Student: The target is D-alanine--poly(phosphoribitol) ligase subunit 2 from Actinomycetes, or possibly one domain of it: MTDQHERTIEEITRFLTDALRRPIGPDDDYFALGLVDSLFALELVTYVEERFSLTVEVEDLDLDSFRTAHRLTAFVLGKTGSDEPTRIHADDH

The starting binder is a nanobody: QLQLVESGGGLVQAGGSMRLSCAASRNSGIELIGWHRQAPGKQRELVAKIFFDVPLEADSVKGRFTISRDNTKNTVYLQMNSLKVEDTAVYYCAALTLTSTGTYWGQGTQVTVSS

The two are predicted to dock like this:
């Protein structure tokens, strides 16, 4: 697990905990908790797009990718890496 | 068990409009529903989806096609405007639920766009 992965999953977990008003661990299936409605789904997609500067496309809308913090983190990192791989700049160290 | 029935297909001139309907056999528990299409000799491709009432269309049809849902009628619509010959295909309604082990598919409806 990379440092970027750890930071991303912690940030996503914090968002989910705040939005659902209960502790959400990385592998908790918050869709199965019965707390997800259309307002939360809109908030979740909006959060992902704005916070991580990505566009959720129609082929990205998959139930399994969005139902745990772990899976959502993998989606975010894959989406940003798939379009434009993250580069490590020597200047940033 | 979930059943999906498409309707509204047919023959239309290029530049025209058409609305497809997908009637679902139950009112609730459909978290992901949308449209795929398959043109002759091509693989089935995704056209549009609704994810918990958040609609999104594929880039190839964005601006021309709009997906919408009327939960009071258990029906999902695909409004198709500015139709092109390359939109000719069988259009399938598809749905997924949180508890399903696979995708539910309708029987499909033919859309033919003539020049």
């Amino acid at each position: 697990m990379t440092d970027q992965h750890e930071r991303t999953i912690e940030e996503i977990t914090r968002f989910l905990t705040d939005a659902l008003r209960r502790p959400i661990g990385p592998d908790d299936d918050y869709f199965a908790l019965g707390l997800v409605d259309s307002l939360f789904a809109l908030e979740l997609v909006t959060y992902v797009e704005e916070r991580f500067s990505l566009t959720v496309e129609v082929e990205d809308l998959d139930l399994d990718s969005f139902r745990t913090a772990h899976r959502l983190t993998a989606f975010v990192l894959g989406k940003t890496g798939s379009d434009e791989p993250t580069r490590i700049h020597a200047d940033d160290h | 068990q979930l059943q999906l029935v498409e309707s509204g297909g047919g023959l239309v001139q290029a530049g025209g409009s058409m609305r497809l309907s997908c009637a679902a056999s139950r009112n609730s528990g459909i978290e992901l529903i949308g449209w795929h299409r398959q043109a002759p000799g091509k693989q089935r491709e995704l056209v549009a989806k609704i994810f918990f009432d958040v609609p999104l269309e594929a880039d190839s049809v964005k601006g021309r096609f709009t997906i919408s849902r009327d939960n009071t009628k258990n029906t999902v619509y695909l409004q198709m405007n500015s139709l092109k010959v390359e939109d000719t295909a069988v259009y399938y309604c598809a749905a997924l639920t949180l508890t399903s082990t696979g995708t539910y598919w309708g029987q499909g409806t033919q859309v033919t766009v003539s020049s």

Where do they meet?

Tutor: On helices and loops where the target's hydrophobic Phe31, Ala41, Leu42, Val45, Val58, Leu61 and Leu63 lie among polar residues such as Ser38, Asp62 and Arg67. Numbering is sequential along each chain, not by antibody convention. Every structure and effect on binding here comes from computation, not experiment.

Student: What affinity change is expected from the binder substitutions Phe51→Lys + Ala58→Ser?

Tutor: A large predicted decrease, with no reliable pose. In CDR2, the original Phe51 contacts the target's Phe31, Ala41, Val45, Leu61, Leu63 and Phe66, while Ala58 only grazes the target. Burying a charge in that greasy patch is the likelier problem.

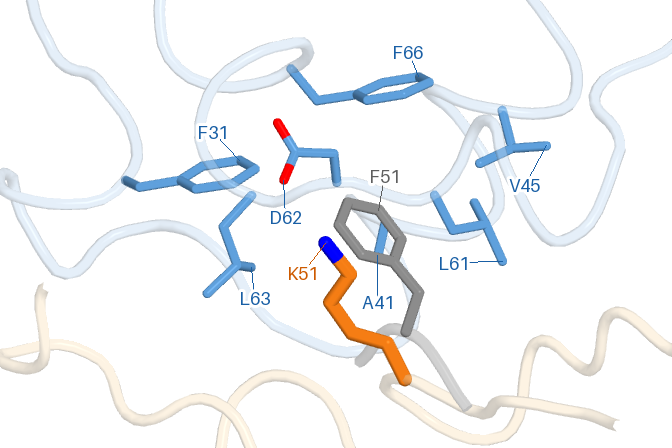
Phe51→Lys is overlaid on the earlier pose near target Phe31 and Leu61, with the old side chain gray, the new orange and target residues blue. Throughout, dashed lines are the polar contacts of just the one model drawn; the description keeps to bonds found in a majority of the models.

Student: Is Leu32→Phe + Val54→Lys predicted to bind more strongly?

Tutor: No, it is predicted to bind far more weakly, and its placement is uncertain. Binder Leu32 originally touches target Leu63, and binder Val54 meets target Ala41 and Leu42. Extra bulk or charge could spoil either nonpolar contact.

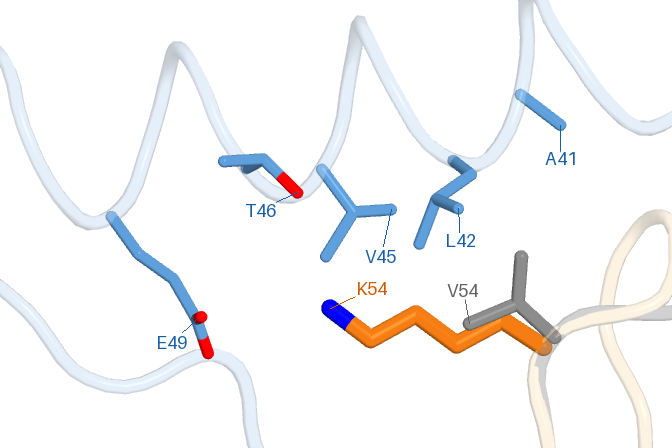
Val54→Lys is overlaid on the earlier pose near target Ala41 and Leu42.

Student: With Ser28→Val + Glu31→Pro + Phe51→Leu + Leu98→Ser, would binding suffer?

Tutor: Yes, predicted binding suffers badly. The binder's Glu31, Phe51 and Leu98 all start against target Leu63, while Ser28 has no steady contact. Several supports change at once, and no dependable pose shows which matters.

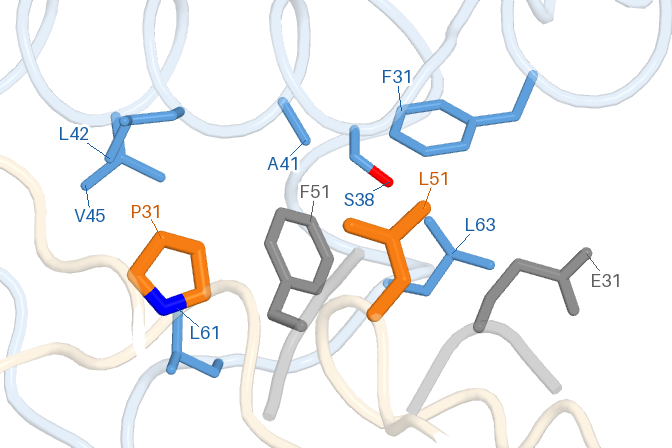
Phe51→Leu and Glu31→Pro appear with target Phe31, Leu61 and Leu63.

Student: Tell me plainly whether Glu31→Pro + Leu98→Ser helps or harms.

Tutor: It harms predicted binding. Pro31 still meets target Leu63, but Ser98 in CDR3 trades leucine's packing against target Phe31 and Leu63 for a backbone hydrogen bond to target Arg67. Binder Phe52 also loses its backbone bond to target Ser38. The drop is smaller than before, suggesting the two omitted substitutions add harm in that combination.

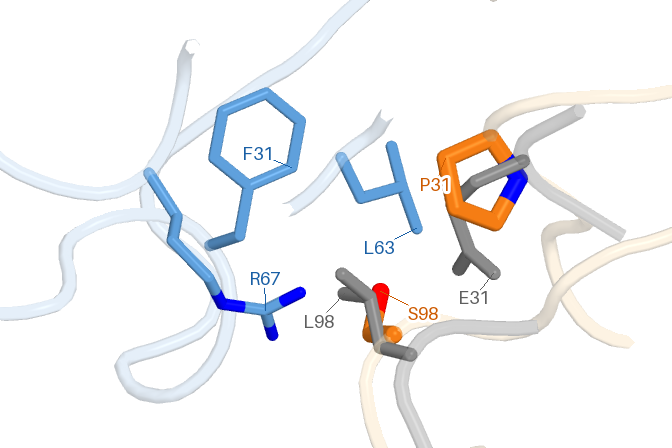
Leu98→Ser and Glu31→Pro appear with target Phe31, Leu63 and Arg67.

Student: What is the expected affinity change for Phe51→Leu + Leu98→Tyr?

Tutor: A large computed decrease, without a trustworthy pose. Both original side chains touch target Phe31 and Leu63, so shrinking one while enlarging the other may upset their shared fit.

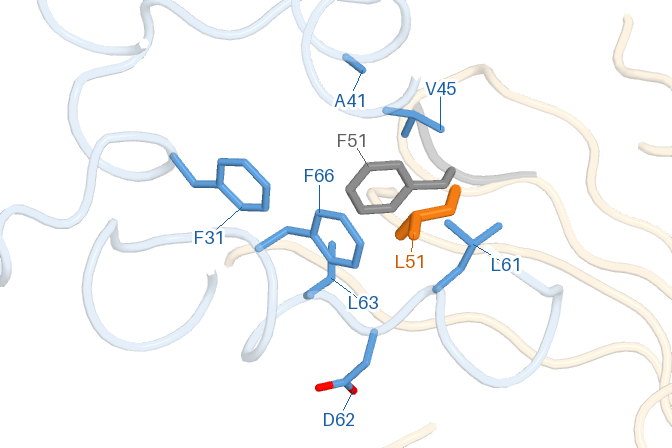
Phe51→Leu is overlaid on the earlier pose near target Phe31, Val45 and Leu63.

Student: Should Val54→Lys + Thr97→Tyr bind more strongly?

Tutor: No, far more weakly in the prediction, which settles on no pose. Binder Thr97 only brushes target Leu63. Both steps containing Lys54 fare badly, suggesting that charge suits target Ala41 and Leu42 poorly, though neither isolates it.

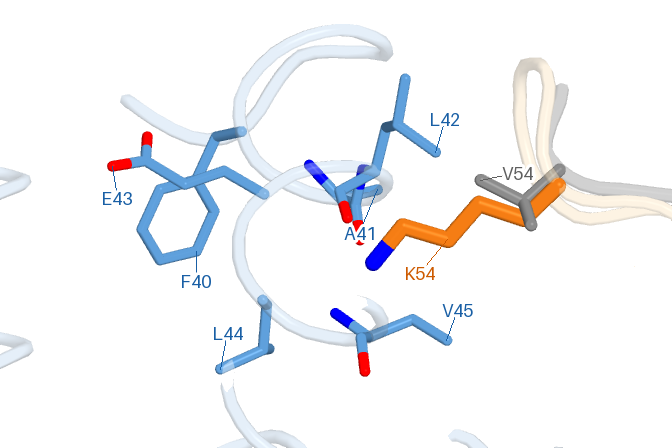
Val54→Lys is overlaid on the earlier pose near target Ala41, Leu42 and Val45.

Student: If Phe52→Tyr + Leu96→Gln were made, would binding suffer?

Tutor: No, predicted binding improves, making this the best design so far. Tyr52 keeps the ring's contacts with target Phe31, Val36 and Ala41 and adds packing against Asp37 and Ser38, though the backbone bond to Ser38 goes. Gln96 stays against target Leu63 and hydrogen-bonds to target Asp62. Both add polar groups while preserving packing, which plausibly suits these mixed surfaces.

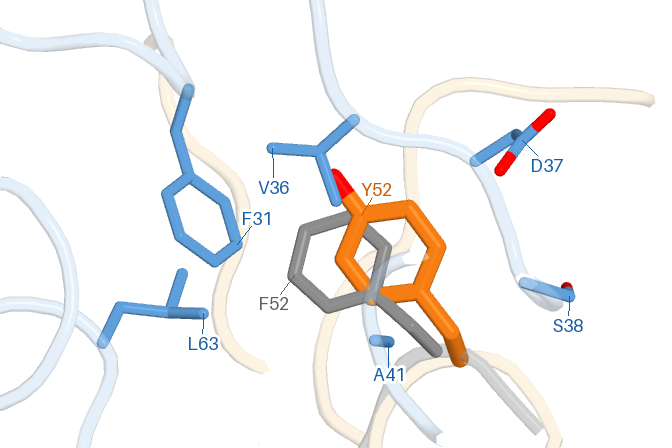
Phe52→Tyr appears with target Phe31, Val36, Asp37 and Ser38.

Student: On that design, does Glu31→Tyr + Lys49→Arg help or harm?

Tutor: It greatly harms modelled binding, leaving no reliable pose. Binder Lys49 lies against target Val58 and Leu61 and hydrogen-bonds to the latter's backbone. Arginine keeps the charge but may not fit that geometry, or Tyr31 may crowd target Leu63.

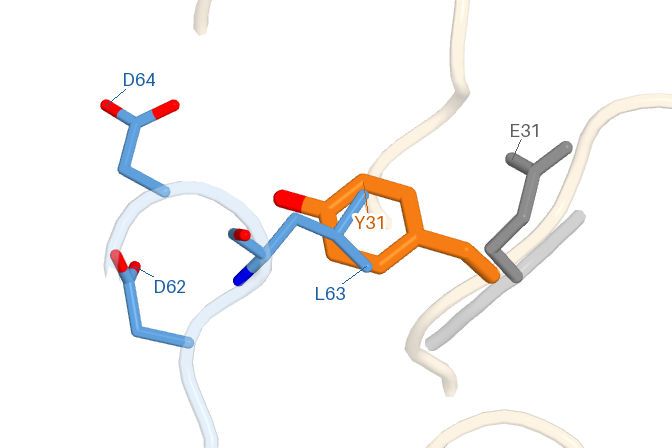
Glu31→Tyr is overlaid on the earlier pose near target Asp62, Leu63 and Asp64.

Student: How should affinity change with Tyr52→Lys + Leu56→His?

Tutor: It is predicted to fall sharply, and the pose shifts. Lys52 merely grazes target Ser38 and Leu39, losing the ring's broad contact. Binder Leu56 touches target Val56, Val58 and Leu61, whereas histidine keeps only Val58. Both hydrophobic footholds seem to erode.

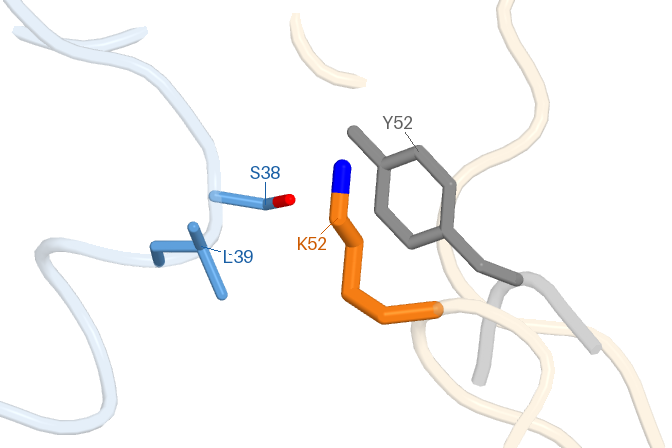
Tyr52→Lys appears near target Ser38 and Leu39, with the old binder overlaid on the new pose.

Student: Is Glu31→Tyr + Leu32→Arg + Ala58→Tyr + Thr97→Ile predicted to bind more strongly?

Tutor: No, predicted binding is much weaker, with no clear placement. Binder Leu32 sits against target Leu61, Asp62 and Leu63. Arginine might complement the aspartate yet suit the leucines poorly, but the other three substitutions could also be responsible.

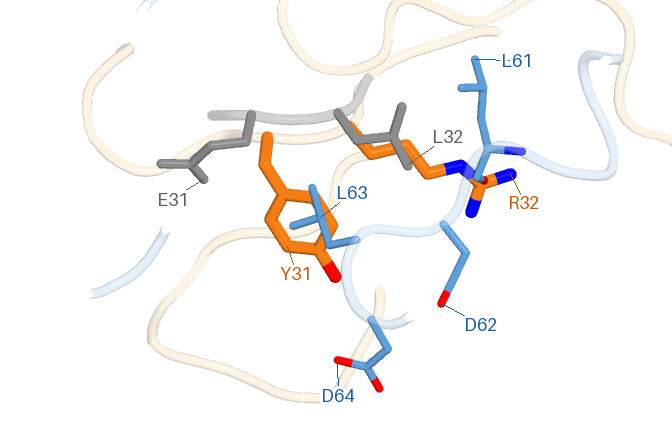
Leu32→Arg and Glu31→Tyr are overlaid on the earlier pose near target Leu61, Asp62 and Leu63.

Student: Would binding suffer with Ile33→Val + Phe51→Leu?

Tutor: No, computed binding improves, and this becomes the best design so far. Leu51 keeps target Phe31 and Leu61 but gives up Ala41, Val45 and Leu63. Binder Leu98 regains target Leu63 and adds a backbone bond to target Arg67, while binder position 33 has no steady contact either way. The contacts do not fully explain the gain. Given its earlier showings, Leu51 probably depends on the surrounding sequence.

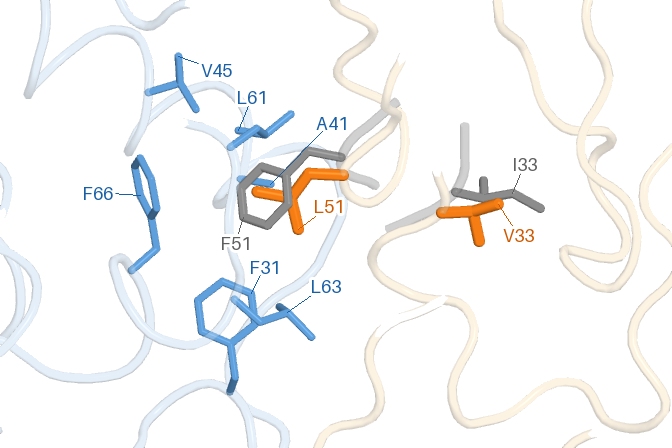
Phe51→Leu and Ile33→Val appear with target Phe31, Val45 and Leu61.

Student: From there, does Leu56→His + Glu57→Met help or harm?

Tutor: It harms predicted binding severely. His56 keeps target Val58 and Leu61 but loses target Val56, and binder position 57 still barely reaches the target. The binder's Leu51 and Tyr52 both lose target Phe31, so the more polar ring may unsettle the whole loop.

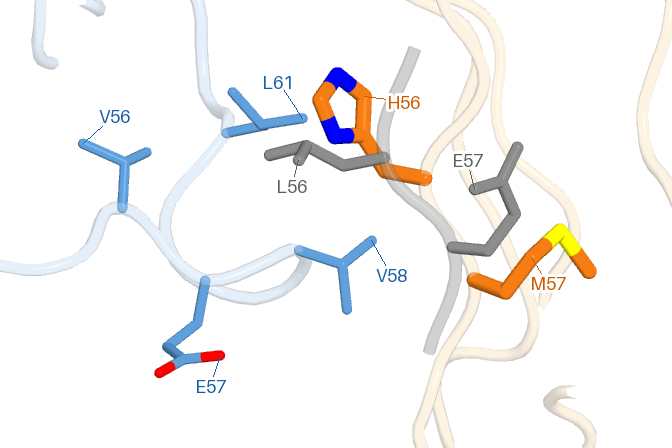
Leu56→His and Glu57→Met appear with target Val56, Val58 and Leu61.

Student: What affinity change is expected for Ser28→Val + Tyr52→Phe + Glu57→Tyr + Gln96→Glu?

Tutor: A predicted decrease. Phe52 loses contact with target Asp37. Glu96 keeps its packing and hydrogen bond with target Leu63 but loses the bond to target Asp62, plausibly because like charges repel. Binder positions 28 and 57 make little or no contact before or after.

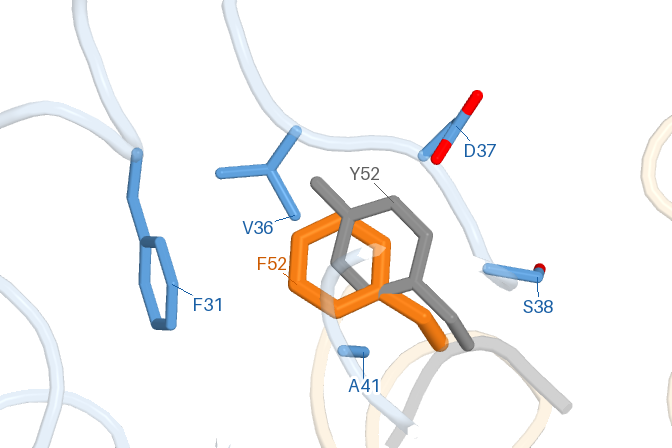
Tyr52→Phe appears with target Phe31, Val36, Asp37 and Ser38.

Student: Is Tyr52→Trp + Leu56→Asn expected to bind more tightly?

Tutor: No, it is modelled as binding far more weakly. Trp52 loses target Phe31 and Val36, and Asn56 loses target Val56 and Leu61. The larger ring may fit badly, and a small amide probably cannot replace leucine's nonpolar surface.

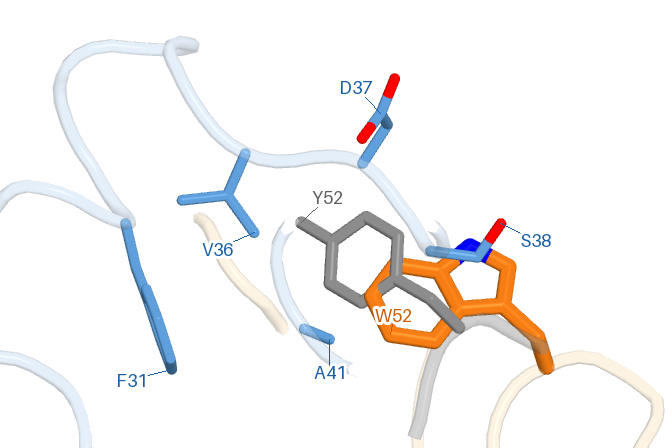
Tyr52→Trp appears with target Phe31, Val36 and Ala41.

Student: If Pro55→Ala + Glu57→Asn + Leu98→Ser + Thr101→Ser were made, would binding suffer?

Tutor: No, it is predicted to improve, so this is now the best design so far. Ser98 keeps target Phe31 and the backbone bond to target Arg67, exchanging target Leu63 for Ala32. The other three positions hardly touch the target, though removing a proline may relax the loop, and removing a negative charge may suit this acidic protein. Ser98 also appears in earlier losing steps, so it cannot take the credit alone.

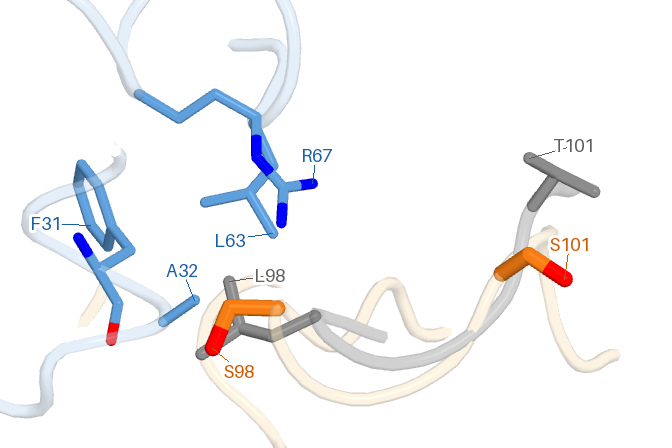
Leu98→Ser and Thr101→Ser appear with target Phe31, Ala32, Leu63 and Arg67.

Student: Plainly, does adding Leu56→Tyr + Ser98→Tyr help or harm?

Tutor: It greatly harms computed binding. Tyr56 gains target Val45 and a hydrogen bond to target Glu49, but loses target Leu61. Tyr98 keeps serine's contacts. Perhaps the new contacts cannot compensate for leucine's fit, although they leave the size of the drop unexplained.

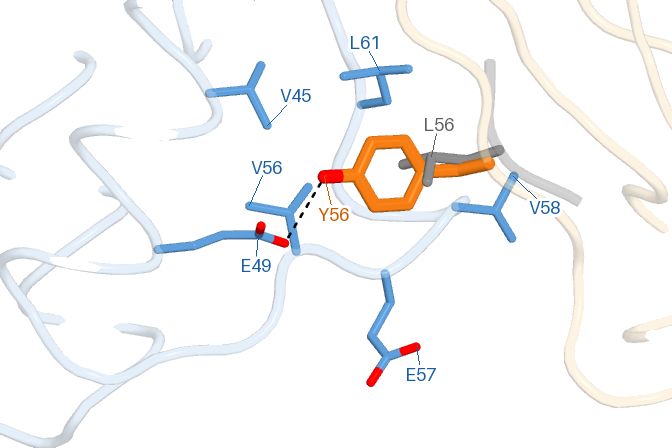
Leu56→Tyr appears with target Val45, Glu49, Val58 and Leu61.

Student: What is the expected affinity change for Glu31→Met + Leu56→Val + Asn57→Trp + Ser98→Tyr?

Tutor: A modelled decrease. The binder's shorter Val56 keeps target Val58 and Leu61 but touches target Glu57 instead of target Val56. Tyr98 loses target Phe31, while Met31 and Trp57 keep their predecessors' contacts. Staying aliphatic may explain why this drop is milder than the others involving binder position 56.

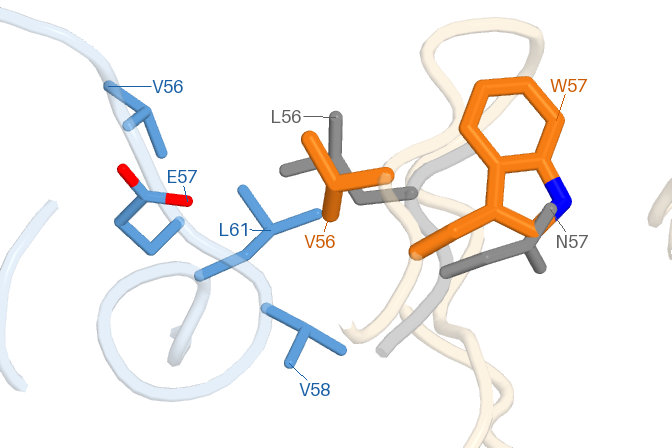
Leu56→Val and Asn57→Trp appear with target Val56, Glu57, Val58 and Leu61.

Student: Which design comes out best overall?

Tutor: The one carrying Ile33→Val + Phe51→Leu + Phe52→Tyr + Pro55→Ala + Glu57→Asn + Leu96→Gln + Leu98→Ser + Thr101→Ser. It has a confidently modelled interface and is predicted to bind far better than the start: QLQLVESGGGLVQAGGSMRLSCAASRNSGIELVGWHRQAPGKQRELVAKILYDVALNADSVKGRFTISRDNTKNTVYLQMNSLKVEDTAVYYCAAQTSTSSGTYWGQGTQVTVSS

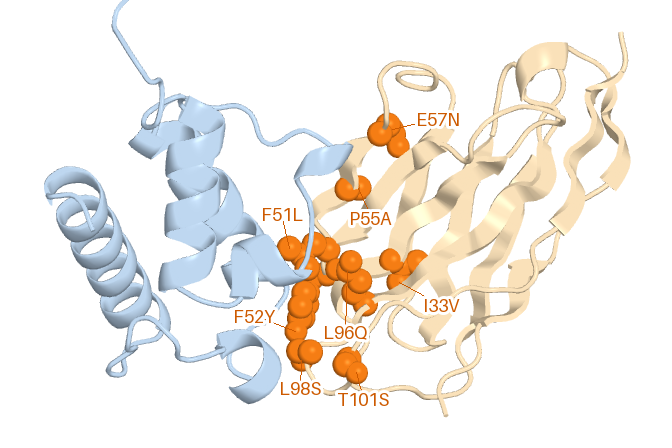
The whole final complex shows the target in pale blue and the binder in pale orange, with side chains that differ from the start as orange spheres.

Student: So what does this target want from a binder?

Tutor: The predictions favor closely fitted hydrophobic side chains in CDR2: Leu51 against target Phe31 and Leu61, Val54 against target Ala41 and Leu42, and Leu56 against target Val56, Val58 and Leu61. Binder Leu32 and Leu46 extend that surface.

Around it, they favor residues that both pack and hydrogen-bond. Binder Tyr52 bonds to the backbone of target Val36, Lys49 to that of target Leu61, Asp53 to target Ser38, and Gln96 to target Asp62 and the Leu63 backbone. Binder position 98 can be small in this setting, since its backbone makes the bond to target Arg67.

They disfavor designs with lysine at binder positions 51, 52 or 54, an acid at 96, tryptophan at 52, tyrosine at 98, or any tried replacement for Leu56, especially a polar or aromatic one. Because every step combines substitutions, these preferences are inferences, and a residue that loses in one setting may still belong in another.